The target is a bacterial NIPSNAP domain-containing protein, and the sequence used here may be just one domain of it. The site is mostly helical surface, together with adjoining loop and strand residues, and the binder is an antibody Fv. Nothing here comes from experiment: the structures and the effects on binding are all computed predictions.

Target sequence: MYVSRLLFHTIPGKTGEVEKELKKLRDMVMTAGGNHARVLHTHFASLGAADAVFEQEAPDLQTLEQQIHQLTNSQEFQSWSYRMSSLLTQSPKREVYIINE

Starting Fv: VH: EVQLQESGPSLVKPSQTLSLTCSVTGDSFKMNLISWIRKFPGNKLEYMGYISFFDDIYYHPSLKSRISITRDTSKNQYYLQLNSVTTEDTATYYCARYFMEYWGQGTSVTVSS VL: DIVLTQSPATLSVTPGDSVSLSCRASQSVGNNLHWYQQKSHESPRLLIKYTSQLFSGIPSRFSGSGSGTDFTLSINSVETEDFGMYFCQQSSSRPYTFGGGTKLEIK

Modelled complex:
């Protein structure tokens, strides 16, 4: 089981708007066959941490890659990317974790 | 204004590795997806692959065994590496941003002994 | 792979003429069809995205239409600056592909 996180640094005062846009991304992921996506608001964290996080789970890397490729291909995702760019201070970063149990 | 510029060698010998750099300057789009495209002699265009802002990477299936696309976000630079080149890889190479709205000037690469 | 067939290969016109360039896909690409112009010694320039969306800064004499497999780029009253190569490109299915191009030249 894998967890992908997109880490967002928002323009001051824009975190609420970013989170609203991340909920739209969650809907796009659900349409592409994902069903374990969450929008997280950073409440407490170390210095330099993201202000918002988009989290997505997948049973394997192939499933995660297929969902991302299908998403990247869509006009809706491209329009979303343009809106998001104006709300951020930097490019998002991505981290992928393996769940060790 | 966003500008893209390709750089790298203009001549590469067969069997060697072609390495190109795309430098992006101006106001940076935070959600960048950078594509590599090549134009063969005879005006045929081939989409080679891309890398996105979240490191989603796509390679053309015919190139997958010998292509690598990477980036350095701190330098806002994007890299193309093509291994084991042949004369058939002679082309003008372009980098372009999402929807290919902004293209670099292109760099001509000849593969020859 | 989706093959894009552009016709005609060459179109000779006088400035002021109105023209249509065709792009036909081997299977449906929905609206994921884009048009580029490339003049001699220049990089490609995006004209139209998603079949009919005119890109910012492109003159309104350019327009796009079609759906599925049949697409048209129209130029109303060609100007001397419009001569060059025109390519269609699909982003519906991987691998993304380009058409073979149409050369628009002065007659």
């Amino acid at each position: 089981m894998y967890v992908s996180r997109l880490l967002f640094h928002t323009i001051p005062g824009k975190t609420g708007e970013v989170e609203k846009e991340l909920k739209k991304l969650r809907d796009m992921v659900m349409t592409a066959g994902g069903n374990h996506a969450r929008v997280l608001h950073t409440h407490f964290a170390s210095l330099g941490a993201a202000d918002a996080v988009f989290e997505q789970e997948a049973p394997d890397l192939q499933t995660l890659e297929q969902q991302i490729h299908q998403l990247t291909n869509s006009q809706e995702f491209q329009s979303w990317s343009y809106r998001m760019s104006s709300l951020l201070t930097q490019s998002p970063k991505r981290e992928v974790y393996i769940i060790n149990e | 204004e966003v500008q893209l510029q390709e750089s790298g060698p203009s001549l590469v010998k067969p069997s060697q590795t072609l390495s190109l750099t795309c430098s992006v300057t101006g106001d940076s789009f935070k959600m960048n997806l950078i594509s590599w495209i090549r134009k063969f002699p005879g005006n045929k265009l081939e989409y080679m692959g891309y890398i996105s802002f979240f490191d989603d990477i796509y390679y053309h299936p015919s190139l997958k065994s010998r292509i690598s696309i990477t980036r350095d976000t701190s330098k806002n630079q994007y890299y193309l590496q093509l291994n084991s080149v042949t004369t058939e890889d002679t082309a003008t190479y372009y980098c372009a941003r999402y929807f290919m709205e902004y293209w670099g000037q292109g760099t001509s690469v000849t593969v020859s002994s | 792979d989706i093959v894009l067939t552009q016709s005609p290969a060459t179109l000779s016109v006088t400035p002021g003429d109105s023209v249509s360039l065709s792009c036909r896909a081997s299977q449906s690409v929905g609206n994921n069809l884009h048009w580029y112009q490339q003049k001699s010694h220049e990089s490609p320039r995006l004209l139209i995205k998603y079949t009919s969306q005119l890109f910012s800064g492109i003159p309104s004499r350019f327009s796009g239409s079609g759906s599925g497999t049949d697409f048209t780029l129209s130029i109303n009253s060609v100007e001397t600056e419009d001569f060059g190569m025109y390519f269609c490109q699909q982003s519906s299915s991987r691998p993304y592909t380009f058409g073979g191009g149409t050369k628009l030249e002065i007659k």

Numbering runs sequentially along each chain and follows no antibody scheme. In the starting model, heavy-chain Met31, Phe53 and Phe54 cover a largely hydrophobic patch that includes target Leu6, Ile68, Phe77, Trp80, Met84 and Pro92. The light chain meets a more polar stretch around target His69, Asn73, Gln75 and Gln78. Each candidate is made from, and compared with, the best design so far, which I call the incumbent.

Heavy-chain Phe53→Gln is predicted to impair binding severely. The phenylalanine, in CDR-H2, rests against target Phe77 and Pro92, whereas with glutamine the complex has no reliably modelled arrangement. A polar amide is probably a poor partner for those two nonpolar rings. The starting design remains the incumbent.

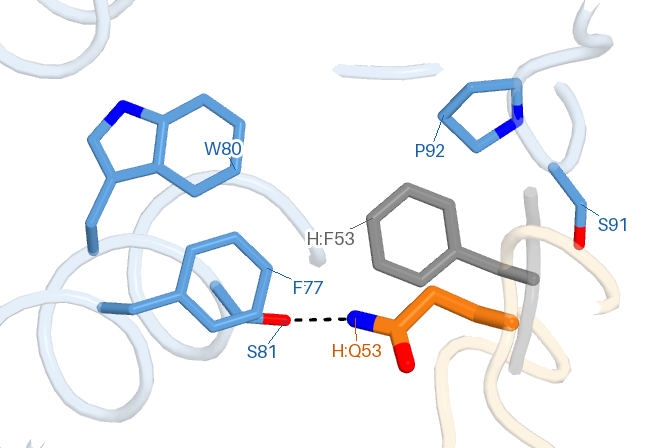
Heavy-chain Phe53→Gln, with the old side chain in gray, the new one in orange, and target residues including Phe77, Trp80 and Pro92 in blue. Throughout, dashed lines are the polar contacts of just the one model drawn; some don't hold up in repeat predictions, and the text doesn't count them.

Heavy-chain Phe53→Tyr is also predicted to impair binding greatly. Tyrosine keeps the ring that meets target Phe77 and Pro92 and adds only a hydroxyl, yet the binding geometry again becomes uncertain. I infer that the hydroxyl finds either too little room or no hydrogen-bond partner to pay for its burial.

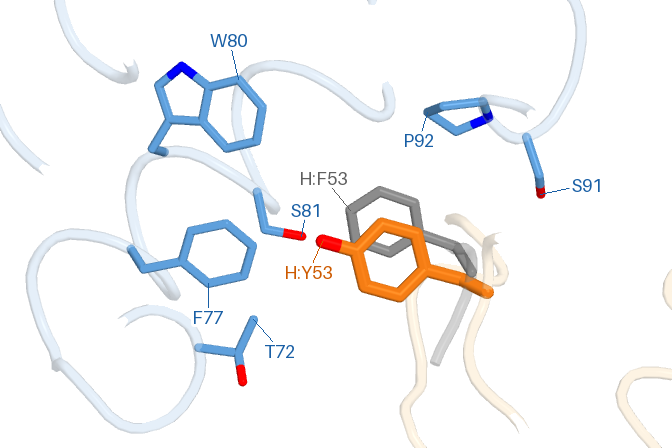
Heavy-chain Phe53→Tyr beside target Thr72, Phe77, Trp80 and Pro92.

Light-chain Asn31→Asp leaves predicted binding about the same and is not kept. This CDR-L1 residue only grazes target Gln75, as either the amide or the acid, so the new negative charge seems to have little to act on.

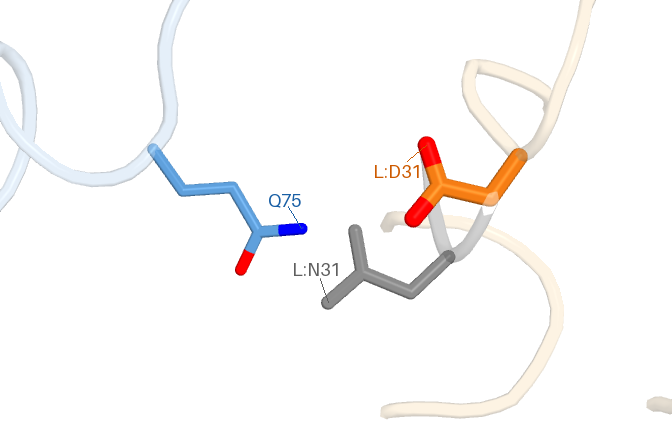
Light-chain Asn31→Asp next to target Gln75.

With light-chain Tyr50→Ser, predicted binding is again essentially unchanged. The CDR-L2 tyrosine lies against target Gln75 and hydrogen-bonds to target Gln78, while serine scarcely reaches Gln75. The lost contacts would suggest a penalty, so they do not explain the result; they may simply be worth little. The incumbent keeps its tyrosine.

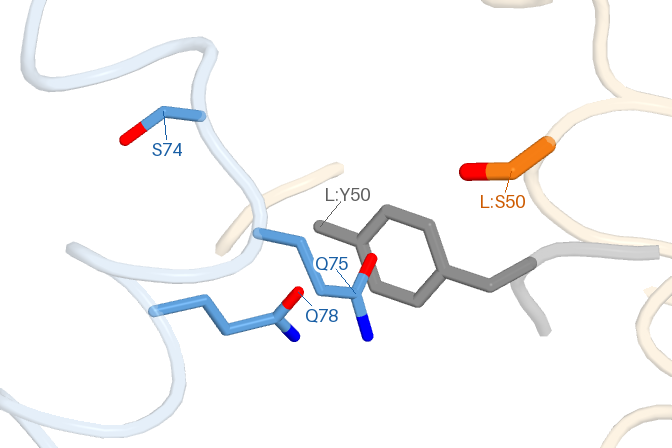
Light-chain Tyr50→Ser with target Ser74, Gln75 and Gln78.

On the other chain, heavy-chain Tyr50→Trp is predicted to impair binding. This CDR-H2 tyrosine makes only glancing contact with target His69 and Thr72, and tryptophan packs more fully against Thr72. The added contact does not account for the decline, although a bulky indole may be awkward beside these polar side chains. The candidate is dropped.

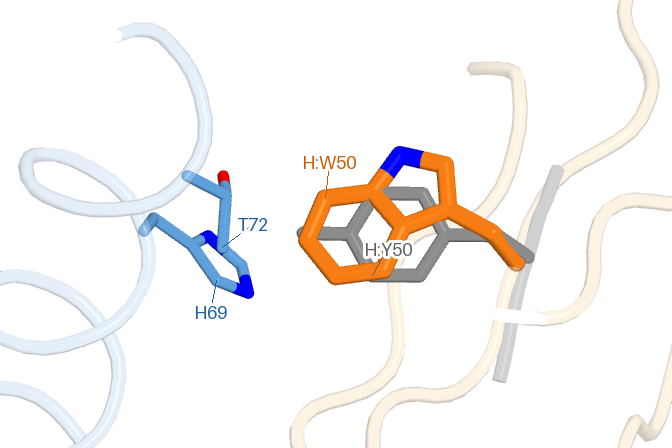
Heavy-chain Tyr50→Trp alongside target His69 and Thr72.

Light-chain Ser92→Asn makes no appreciable difference to predicted binding. In this CDR-L3 position, both residues just brush target Asn73. An amide could in principle hydrogen-bond to another amide, but no such bond appears, and serine stays.

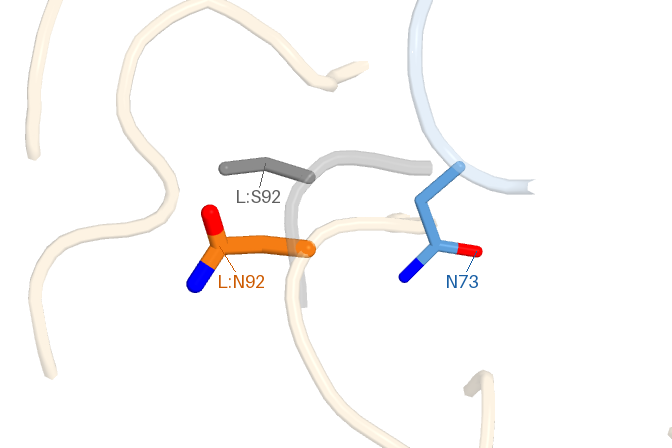
Light-chain Ser92→Asn near target Asn73.

Light-chain Gln53→Asp is predicted to be roughly neutral. Before and after the substitution, this CDR-L2 residue has only marginal contact with target Gln75. Shortening it and adding a charge apparently neither builds nor breaks anything important, so the starting design is still the incumbent.

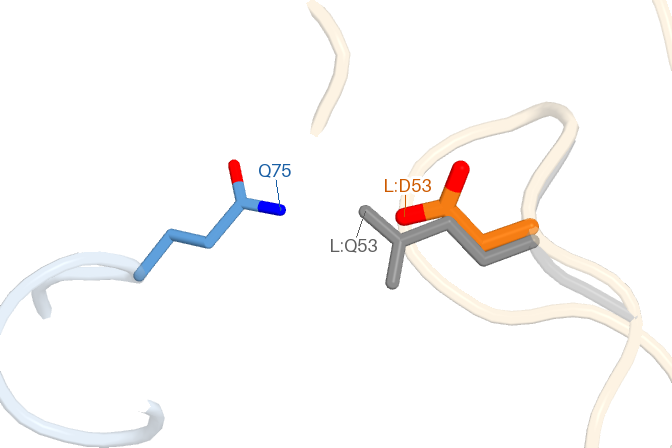
Light-chain Gln53→Asp beside target Gln75.

Heavy-chain Phe54→Tyr is predicted to impair binding sharply. The CDR-H2 phenylalanine sits against target Leu6, Ile68 and Arg94, and the tyrosine candidate cannot be placed on the target with confidence. With two aliphatic side chains around the ring, a likely explanation is that the hydroxyl would have to shed water and get nothing in return.

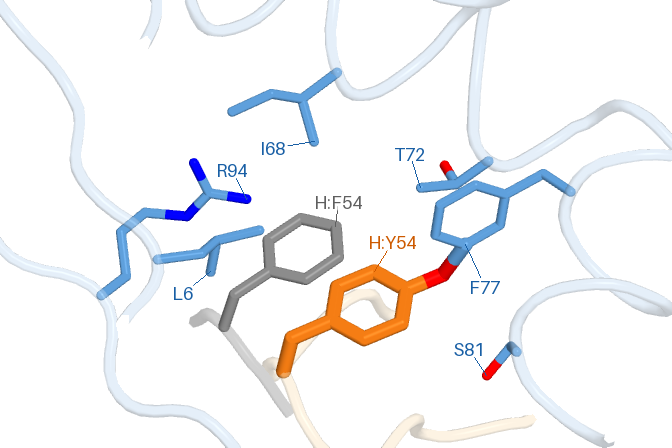
Heavy-chain Phe54→Tyr among target Leu6, Ile68, Phe77 and Arg94.

For heavy-chain Phe54→His, the predicted impairment is also large. No dependable bound structure emerges to compare with phenylalanine's contacts on target Leu6, Ile68 and Arg94. Histidine is flat and aromatic but smaller and much more polar, which suggests that a ring alone does not satisfy this spot.

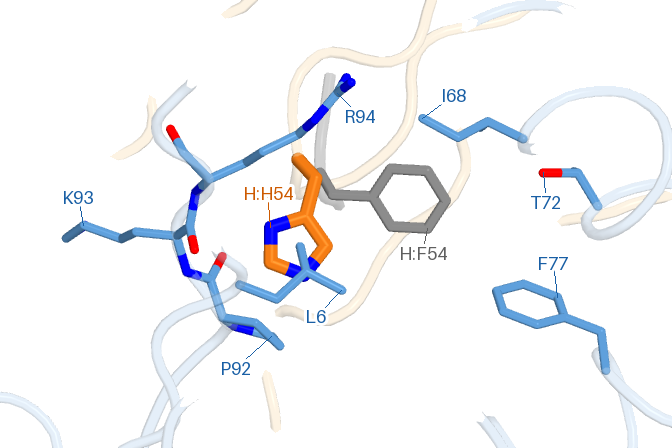
Heavy-chain Phe54→His, laid onto the earlier design's pose, with target Leu6, Ile68, Phe77 and Arg94.

Heavy-chain Phe54→Gln is likewise predicted to impair binding heavily. A flexible amide replaces the ring that lay on target Leu6, Ile68 and Arg94, and the placement of the Fv is again unresolved. Tyrosine, histidine and glutamine differ in size and shape but all bring polar atoms, so polarity is the simplest common explanation. Phenylalanine is retained.

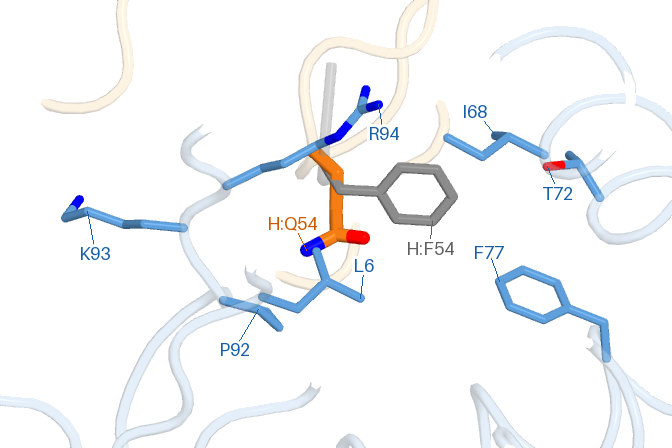
Heavy-chain Phe54→Gln, superimposed on the earlier design's pose, with target Leu6, Ile68, Pro92 and Arg94.

Heavy-chain Phe53→Pro is predicted to improve binding, and this candidate becomes the incumbent. Proline gives up phenylalanine's packing on target Phe77 and Pro92 and only skims target Ser91 and Pro92. The gains appear next door, where heavy-chain Phe54 leaves target Ile68 and picks up target Phe8, Trp80 and Pro92.

My reading is that proline, being compact and restricting the backbone, lets the neighboring ring settle further into the hydrophobic patch. Unlike glutamine and tyrosine, it does so without adding a polar group. A substitution can thus be useful even when its own contacts shrink.

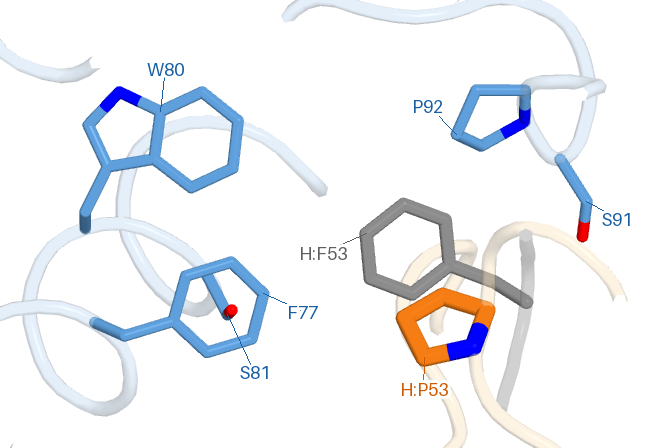
Heavy-chain Phe53→Pro with target Phe77, Trp80, Ser91 and Pro92.

Made from that incumbent, heavy-chain Pro53→Ser is predicted to impair binding drastically. Proline's contact with target Ser91 and Pro92 is faint, yet serine leaves no trustworthy model of the complex. Small size alone therefore seems insufficient. Serine is more flexible and, like the glutamine and tyrosine tried here, carries a polar group. Proline is carried forward.

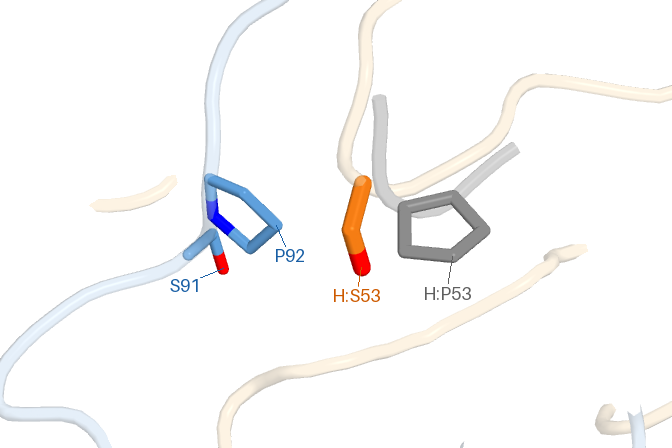
Heavy-chain Pro53→Ser, laid onto the earlier design's pose, near target Ser91 and Pro92.

Heavy-chain Phe29→Tyr has little effect on predicted binding and is not adopted. Either ring at this CDR-H1 position packs against target Tyr82 and Ser85, although with tyrosine, heavy-chain Lys30 loses its packing on Ser85. The same hydroxyl that is so costly at heavy-chain positions 53 and 54 is tolerated here, presumably because the surroundings are more polar or more open to water.

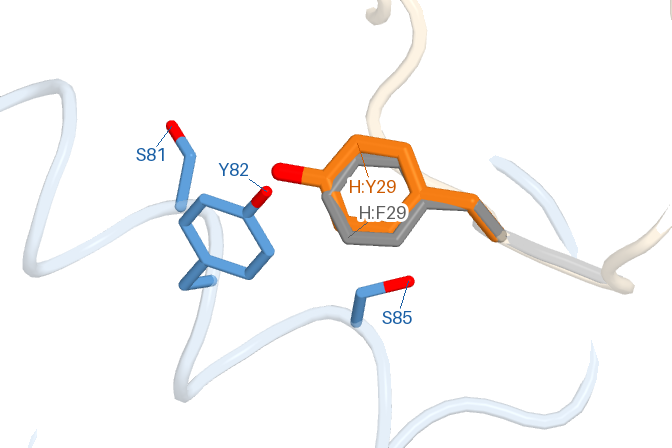
Heavy-chain Phe29→Tyr beside target Ser81, Tyr82 and Ser85.

Light-chain Arg94→Met comes out about level with the incumbent in predicted binding. The CDR-L3 arginine both lies against target His69 and hydrogen-bonds to it, while methionine makes only slight contact with target Asn73. The contacts do not explain why this costs so little, though a hydrogen bond that competes with water often has a small net value. Arginine stays.

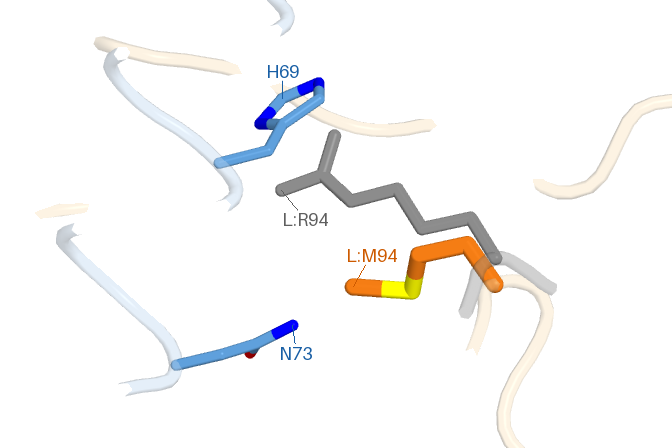
Light-chain Arg94→Met with target His69 and Asn73.

Heavy-chain Phe29→Ile is predicted to improve binding, and it joins heavy-chain Pro53 in a new incumbent. The packing on target Tyr82 and Ser85 disappears, and isoleucine has no persistent contact with the target. Its neighbors rearrange, however. Heavy-chain Met31 gains a hydrogen bond from its backbone to target Ser81 and trades packing on target Trp80 for Leu88. Heavy-chain Lys30 now hydrogen-bonds to the backbone of target Ser85, in place of a bond to that residue through its own backbone, and loses contact with target Thr89.

The branched side chain plausibly lets CDR-H1 sit more favorably than either aromatic ring does, which would also fit phenylalanine and tyrosine behaving alike.

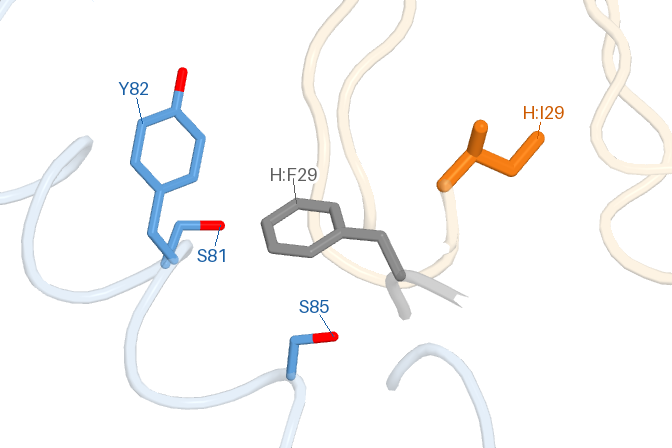
Heavy-chain Phe29→Ile with target Ser81, Tyr82 and Ser85.

Heavy-chain Asp56→Trp is predicted to impair binding by a wide margin. In the incumbent, this CDR-H2 aspartate touches target Ile68 and Arg94 and forms a salt bridge with the arginine. Tryptophan spreads over target Leu64, Glu65, Ile68 and Arg94, but the salt bridge is gone, and heavy-chain Met31 loses its contact with target Leu88. Broader coverage apparently cannot make up for the charge pair, and the bulk may also disturb packing elsewhere. Aspartate is kept.

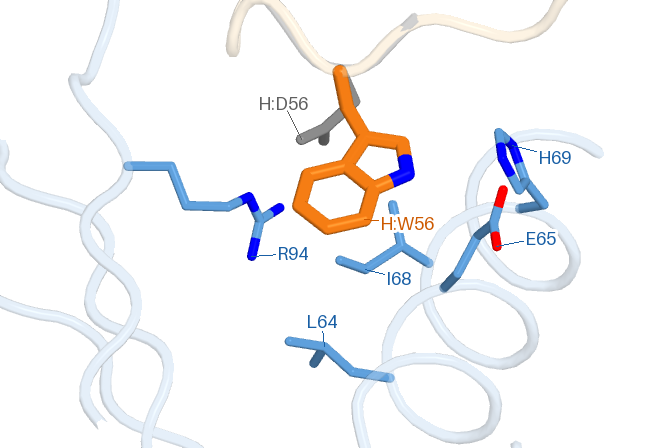
Heavy-chain Asp56→Trp among target Leu64, Glu65, Ile68 and Arg94.

Heavy-chain Asn32→Arg leaves predicted binding much as it is. The CDR-H1 asparagine hardly reaches target Tyr82, whereas the longer arginine packs against it. Arginine often pairs well with aromatic rings, but here any gain may be offset by the cost of ordering a flexible, charged side chain. The incumbent stands.

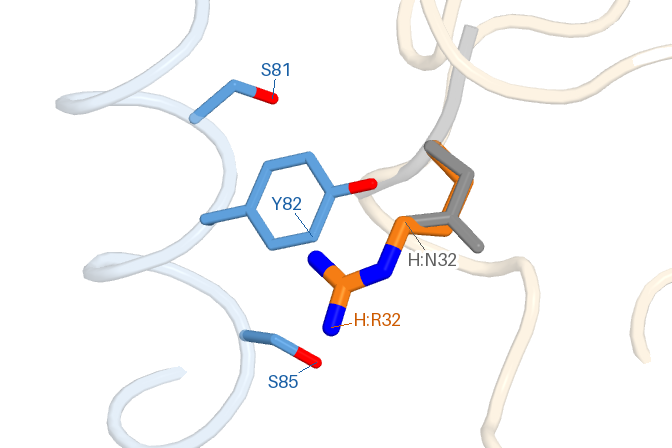
Heavy-chain Asn32→Arg near target Ser81, Tyr82 and Ser85.

The best design overall carries heavy-chain Phe53→Pro and Phe29→Ile, with the light chain unchanged. It is predicted to bind far better than the starting Fv, and its interface is modelled with confidence.

Final Fv: VH: EVQLQESGPSLVKPSQTLSLTCSVTGDSIKMNLISWIRKFPGNKLEYMGYISPFDDIYYHPSLKSRISITRDTSKNQYYLQLNSVTTEDTATYYCARYFMEYWGQGTSVTVSS VL: DIVLTQSPATLSVTPGDSVSLSCRASQSVGNNLHWYQQKSHESPRLLIKYTSQLFSGIPSRFSGSGSGTDFTLSINSVETEDFGMYFCQQSSSRPYTFGGGTKLEIK

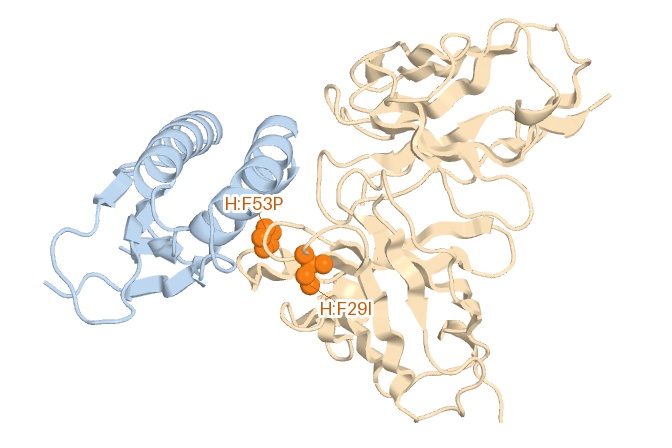
The whole final complex, with the target in pale blue, the binder in pale orange, and the substituted heavy-chain Ile29 and Pro53 side chains as orange spheres.

For this target, the predictions favor a hydrophobic center supplied by the heavy chain. Heavy-chain Phe54 puts a nonpolar ring against target Leu6, Phe77, Trp80 and Pro92, and heavy-chain Asp56 provides a short acidic side chain for target Arg94. Proline at heavy-chain position 53 and isoleucine at 29 are the preferred residues among those tried, probably because they position their neighbors. In CDR-H1, those neighbors are heavy-chain Lys30, which hydrogen-bonds to the backbone of target Ser85 and Leu88, and heavy-chain Met31, whose nonpolar side chain meets target Met84, Leu88 and Pro92.

Further along, heavy-chain Tyr98 and Phe99 cover target Gln78, heavy-chain Glu101 hydrogen-bonds to target Tyr82, and light-chain Ser91 and Tyr96 hydrogen-bond to target Asn73. None of these is varied, nor are heavy-chain Lys30 and Met31, so their roles rest on modelled contacts alone. Heavy-chain Tyr50, which ends up hydrogen-bonded to target His69, is favored over tryptophan. Heavy-chain position 32 and light-chain positions 31, 50, 53, 92 and 94 tolerate the substitutions tried without benefiting from them. What the predictions argue against is putting polar groups at heavy-chain positions 53 and 54, or trading the salt bridge at heavy-chain position 56 for bulk.